User: The target is a predicted chemical agent resistance protein from Clostridium.

Target sequence: MGIMIKKTEDMDFIGDNDLLRKILIELQWDTNSGNKDIDLDIAAFCLGKGGKVHKDSDFVFYNNLKHPSGAVEHLGDNLLGDGKGEQIIVDLAYVPSDICNITFAAAIYRAGVKNQKFGQGISCYIRIVNANNNQELLKYDLSEKFSDETAVVIGELYKYIRTWKFGEINKGVKGGLAVLCEEFGVNYTQSND

Starting binder: MKLEDFDISKLSEESKEKSIYLYNRYKARLDDHPGSKNYAKNVKVYAKRIREFIAERLKKDKQ

Backbone model:
């Protein structure tokens, strides 16, 4: 069982901006803590000023792999690891001007059917990587004292003046990804396939 | 550089295990979502990699 670490500090992407254009958000998990069939998904919500998507295609997940702008792409599994990972890449240069926040979430695949919850000692972590030079920018355990939550808000990329920042959130969500879709204005039922 | 120029025997055992895991993962997801073109594509990708590993091993065993 991993140590639960709650992030409280935003990641500042200011500095040499020509080196920080493409960002990889990587979720990795571990089945050594007893739940061998755990399967996670990563997703991204591209949000406008009101904290909502403009349209369902602003929700990037396993059934909508690429944002229409080309700026956000779900890369699927991580073959270079042990296969228990999911990745999203963001090209900050192509993020549309009316998108000011990209919020990332992790969810347990078919949690209800499998009776799986984050509170069952699921060990997973997030890596934020500068995809241009492979520099790891941030790594943290995706854990808070969870109980019956089946999704977690990982964190957010948000505009700050002329740059982007990453803010760790690491907050469990009861009701899973469907609750997040309602919160952010995604019609999850119609985009379910 | 051609693929046969690499020593893939050392890499293939770890890559085979990952391919089997990912095949089973996407097969299970395709069973849940039979219309998913993405899951169907991934099943085919990892099935092909597994067949390639099997074919390579049979070739070596025959030598």
């Amino acid at each position: 069982m991993g140590i639960m670490i709650k992030k409280t500090e935003d990641m500042d992407f200011i500095g040499d901006n020509d080196l920080l254009r493409k960002i990889l958000i990587e979720l990795q998990w571990d089945t050594n803590s007893g739940n061998k069939d755990i399967d996670l998904d990563i997703a991204a919500f591209c949000l406008g000023k009101g904290g909502k998507v403009h349209k369902d295609s602003d929700f990037v997940f396993y059934n909508n792999l690429k944002h229409p702008s080309g700026a956000v792409e779900h890369l699927g599994d991580n073959l270079l690891g042990d296969g228990k990972g999911e990745q999203i890449i963001v090209d900050l240069a192509y993020v549309p001007s009316d998108i000011c926040n990209i919020t990332f979430a992790a969810a347990i695949y078919r949690a209800g059917v499998k009776n799986q919850k984050f509170g069952q000692g699921i060990s997973c972590y997030i890596r934020i990587v500068n995809a241009n030079n492979n520099q790891e920018l941030l790594k943290y355990d995706l854990s808070e004292k969870f109980s019956d939550e089946t999704a977690v808000v990982i964190g957010e990329l948000y505009k700050y003046i002329r740059t982007w920042k990453f803010g760790e959130i690491n907050k469990g969500v009861k009701g899973g990804l469907a609750v997040l879709c309602e919160e952010f204005g995604v019609n999850y039922t119609q985009s379910n396939d | 550089m051609k693929l046969e120029d690499f020593d893939i025997s050392k890499l293939s055992e770890e890559s085979k295990e990952k391919s089997i895991y990912l095949y089973n993962r996407y097969k299970a997801r395709l069973d849940d979502h039979p219309g998913s073109k993405n899951y169907a594509k991934n099943v085919k990708v990892y099935a092909k990699r597994i067949r390639e590993f099997i074919a390579e091993r049979l070739k070596k065993d025959k030598q």

Reply: All structures and binding outcomes here are computational estimates, and none has been measured.

User: Should I prioritize a binder with Lys18 to Tyr and Gly35 to Gln?

Reply: No, predicted binding falls. In the parent sequence, helix 1's Lys18 rests against target Leu79, Gly81 and Asp82 and hydrogen-bonds to Gly81's backbone, while loop residue Gly35 has no stable contact. The variant cannot be placed reliably, so the cause is unclear.

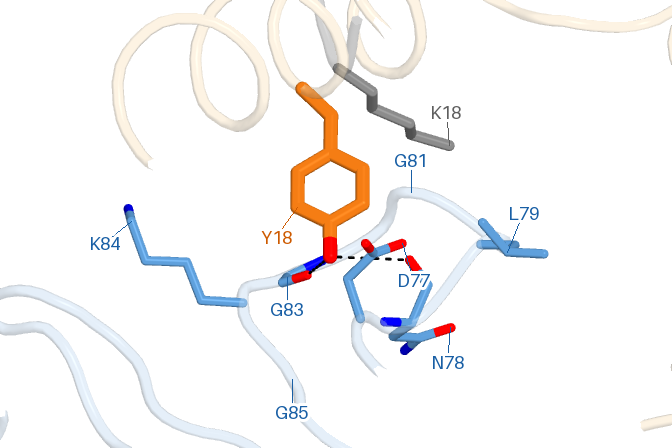
Lys18 to Tyr near target Leu79 and Gly81, with the old side chain gray, the new orange and the target blue. These views use one predicted model apiece and draw its polar contacts as dashes; the discussion ignores those that don't recur across predictions.

User: Estimate whether Arg25 to Met with Arg49 to Tyr improves, impairs or maintains binding.

Reply: It likely impairs it. Binder Arg25, in helix 1, forms salt bridges with target Asp39 and Glu86 and hydrogen-bonds to Leu40's backbone, which methionine cannot do. Helix 2's Arg49 only grazes target Leu79. No dependable pose emerges, but the lost salt bridges are a plausible cause.

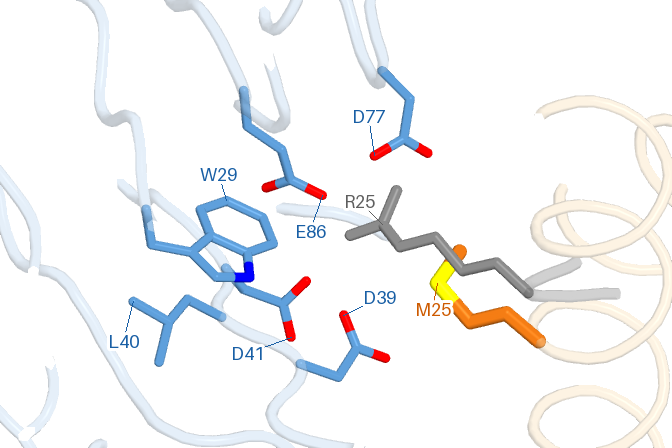
Arg25 to Met near target Asp39, Leu40 and Glu86.

User: What affinity change is expected for Lys18 to His with Asp32 to Glu?

Reply: A predicted decrease, with no trustworthy pose. Helix 1's Asp32 hydrogen-bonds to target Tyr109 and pairs with Arg110. Glutamate keeps the charge but may overreach, and histidine could equally disturb the contacts around target Gly81.

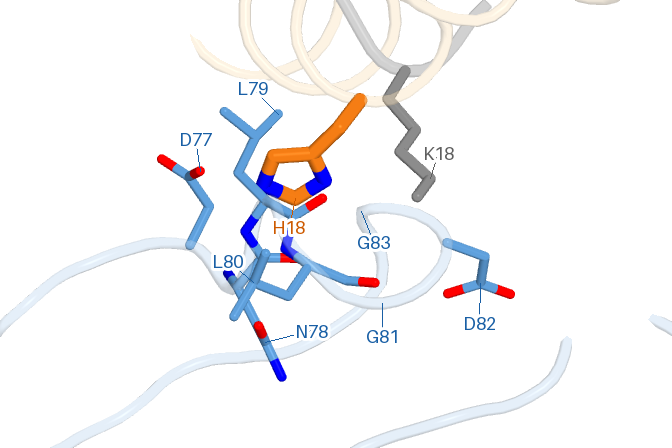
Lys18 to His, overlaid on the parent's pose, near target Leu79, Gly81 and Asp82.

User: Would Arg25 to Trp with Asn38 to Gln outcompete the parent sequence?

Reply: No, it is predicted to lose, and its placement is uncertain. Tryptophan puts a neutral ring where arginine met the target's acids, probably a poor match. Lengthening helix 2's Asn38, which touches target Leu65, may also matter.

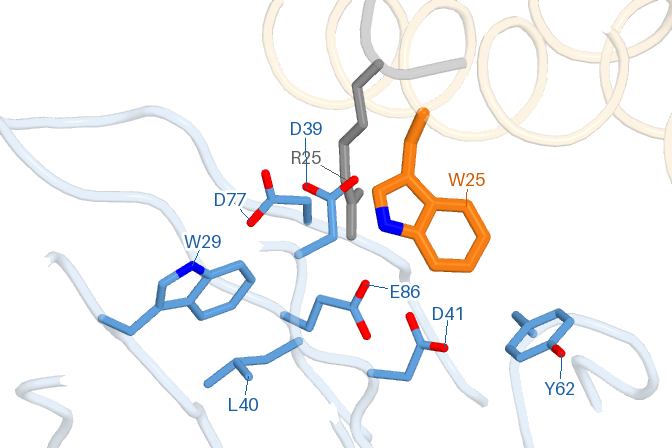
Arg25 to Trp near target Trp29, Asp39 and Glu86.

User: Should I prioritize Lys18 to Ile with Glu56 to Phe?

Reply: Yes, predicted binding rises sharply, and this becomes the parent sequence. Ile18 retains only the contact with target Asp82. In helix 2, Glu56 had no lasting partner, whereas Phe56 lies against target Gly81, whose exposed backbone may suit a flat ring.

The binder also shifts. Its Arg25 reaches target Trp29 and its Ala28 meets Tyr109, while hydrogen bonds from its Tyr26 to Asp77 and its His33 to Tyr109 disappear. Neither mutation can be credited alone.

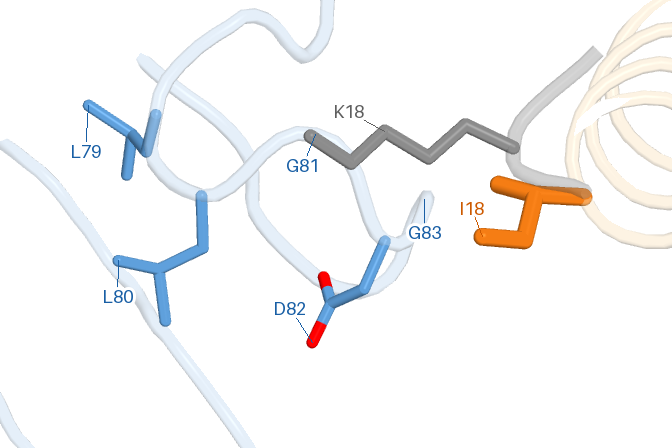
Lys18 to Ile near target Gly81 and Asp82.

User: Does Ile18 to Lys with His33 to Phe improve, impair or maintain binding?

Reply: It likely impairs it severely, leaving no reliable pose. Lysine undoes half of the previous change, beside target Asp82. Loop residue His33 was nestled against target Tyr62 and Asn63, and phenylalanine removes its polar atoms. Either could be responsible.

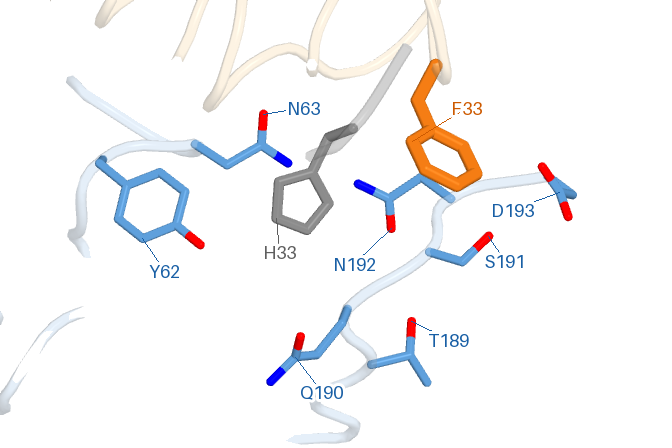
His33 to Phe, overlaid on the parent's pose, near target Tyr62 and Asn63.

User: What affinity change is expected for Arg25 to Met with Tyr46 to Val?

Reply: A large predicted decrease, without a credible pose. Arg25's salt bridges are forfeited again. Helix 2's Tyr46 hydrogen-bonds to the backbone of target Tyr62 and leans on Leu65, and valine is short and has no hydroxyl.

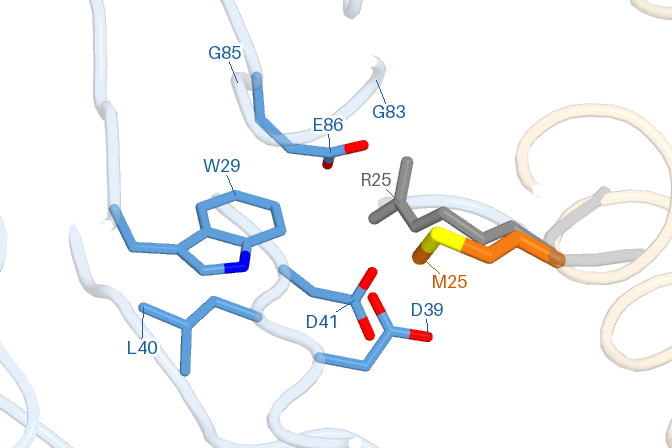
Arg25 to Met, overlaid on the parent's pose, near target Trp29, Asp39 and Glu86.

User: Would His33 to Tyr with Asn42 to Gln outcompete the parent sequence?

Reply: No, it is predicted to lose badly. Helix 2's Asn42 hydrogen-bonds to both backbone and side chain of target Asn63 and touches Leu65. The variant docks differently, with Gln42 making no stable contact and Tyr33 merely brushing target Thr8 and Glu9. The longer amide may not fit Asn42's bonding geometry.

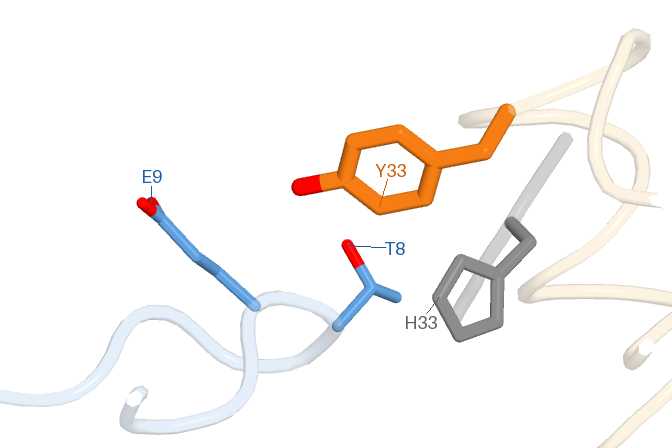
His33 to Tyr near target Thr8 and Glu9, with the parent overlaid on the variant's pose.

User: Should I prioritize Asn42 to Asp with Phe53 to Tyr?

Reply: No, predicted binding drops. Asp42 still touches target Leu65 but loses both bonds to Asn63, perhaps because aspartate lacks the amide's hydrogen donor. In helix 2, Phe53 lay against target Gly81, while Tyr53 contacts Leu79 instead.

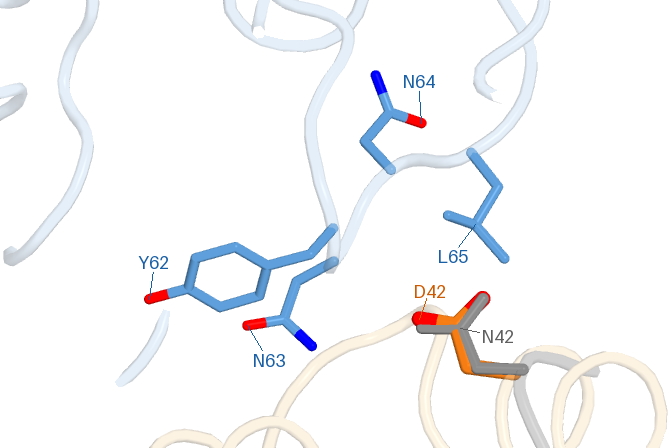
Asn42 to Asp near target Asn63 and Leu65.

User: Estimate the effect of Arg25 to Met with Arg57 to Thr.

Reply: It likely impairs binding greatly, and no pose is convincing. Helix 2's Arg57 hydrogen-bonds to target Gly81's backbone, probably beyond threonine's reach. Every Arg25 replacement so far fares worse, suggesting its charge matters, although each comes with a second mutation.

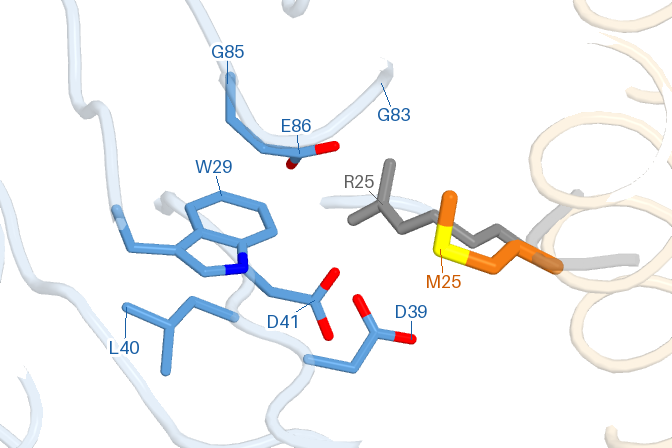
Arg25 to Met, overlaid on the parent's pose, near target Asp39, Leu40 and Glu86.

User: What affinity change is expected for Asn42 to Leu with Arg49 to Met?

Reply: A steep predicted decrease. Leu42 sits against target Asn63 and Leu65, but its side chain cannot hydrogen-bond. Arg49 was bonded to target His74's backbone and lay along Leu75, which Met49 only skims. Hydrophobic contact seems a poor substitute for these polar links.

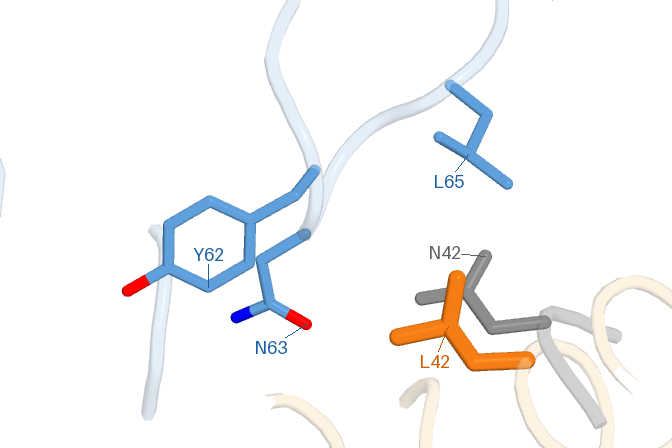
Asn42 to Leu near target Asn63 and Leu65.

User: Would Ser36 to Tyr with Tyr46 to Ile outcompete the parent sequence?

Reply: No, it is expected to lose. In the binder's loop, Ser36's hydrogen bond to target Asn63 gives way to Tyr36 packing against Asn63 and Tyr188. Ile46 loses the bond to target Tyr62 and hardly reaches Leu65. The added ring apparently cannot offset these losses.

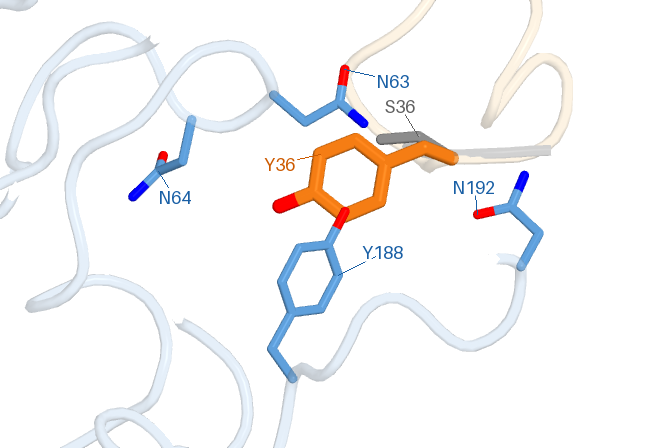
Ser36 to Tyr near target Asn63 and Tyr188.

User: Should I prioritize Asp32 to Glu with Asn38 to Met?

Reply: No, predicted binding weakens. Asp32 was bonded to target Tyr62, Tyr109 and Arg110, and Asn38 to Asn63's backbone. The binder adopts another pose, with Glu32 near the like-charged target Glu9 and Met38 against Tyr158. Both short polar residues may help hold the parent in place.

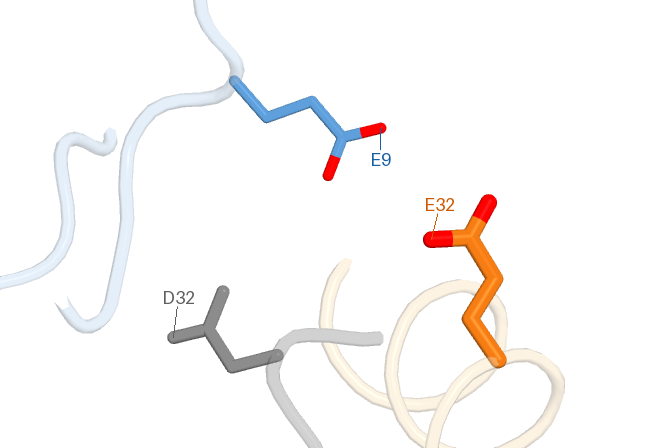
Asp32 to Glu near target Glu9, with the parent overlaid on the variant's pose.

User: Does Tyr46 to Asn with Phe56 to Tyr improve, impair or maintain binding?

Reply: It likely maintains it, so the parent sequence stays. Asn46 gives up the bond to target Tyr62 and scarcely meets Leu65, while the ring at 56 moves from target Gly81 to Leu79 and Leu80. The effects may cancel, or both may be small.

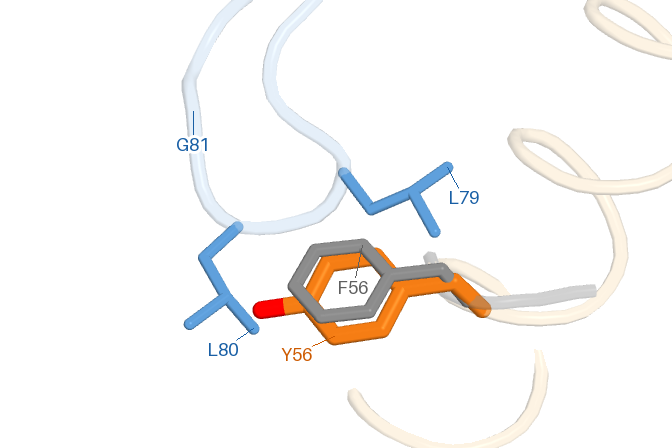
Phe56 to Tyr near target Leu79, Leu80 and Gly81.

User: What affinity change is expected for His33 to Tyr with Glu52 to Lys?

Reply: A predicted increase, so both mutations are kept. Tyr33 retains histidine's contacts with target Tyr62 and Asn63 and adds Phe61, plausibly through its larger ring. Helix 2's Glu52 had no steady partner, and Lys52 just brushes target Leu79, though its charge may suit this acidic target. Neither is isolated, but the result suggests Gln42 was the problem in the earlier Tyr33 variant.

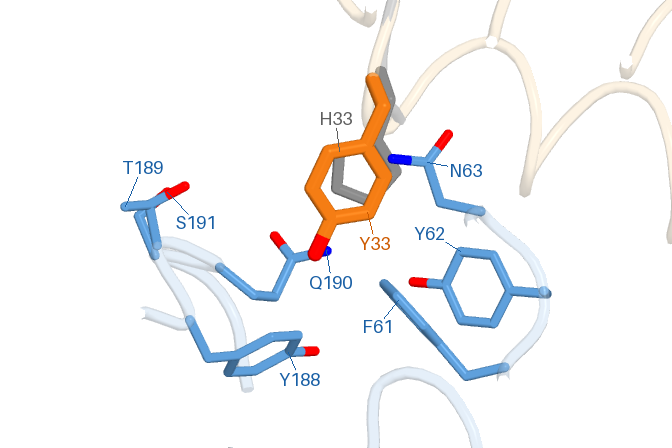
His33 to Tyr near target Phe61, Tyr62 and Asn63.

User: Which design is best overall, and what does this target want?

Reply: The best carries Lys18 to Ile, His33 to Tyr, Glu52 to Lys and Glu56 to Phe. It is predicted to bind far better than the start, with a confidently modelled interface.

Final binder: MKLEDFDISKLSEESKEISIYLYNRYKARLDDYPGSKNYAKNVKVYAKRIRKFIAFRLKKDKQ

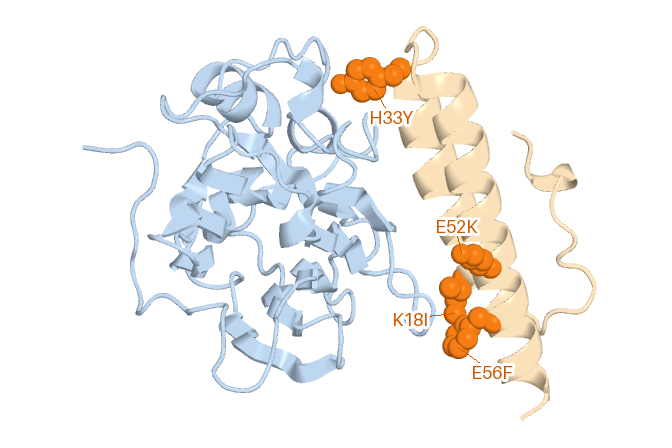
The final complex, with the target pale blue, the binder pale orange and mutated side chains as orange spheres.

Because mutations come in pairs, individual preferences are inferences. On helix 1, the predictions favor positive Arg25 and Arg29 facing target Asp39, Asp41 and Glu86, and a short acid, Asp32, meeting target Tyr62, Tyr109 and Arg110. Around target Asn63, they favor small hydrogen-bonding residues, Ser36, Asn38 and especially Asn42, with Tyr33's ring alongside. Binder Arg49 bonds to target His74 and Leu75, while Tyr46 appears more replaceable. Along the target's Leu79 to Asp82 loop, they favor hydrophobic Ile18 with aromatic Phe56.

They argue against neutralizing Arg25, lengthening Asp32, replacing Asn42, or trading the hydrogen bonds around target Asn63 for hydrophobic bulk.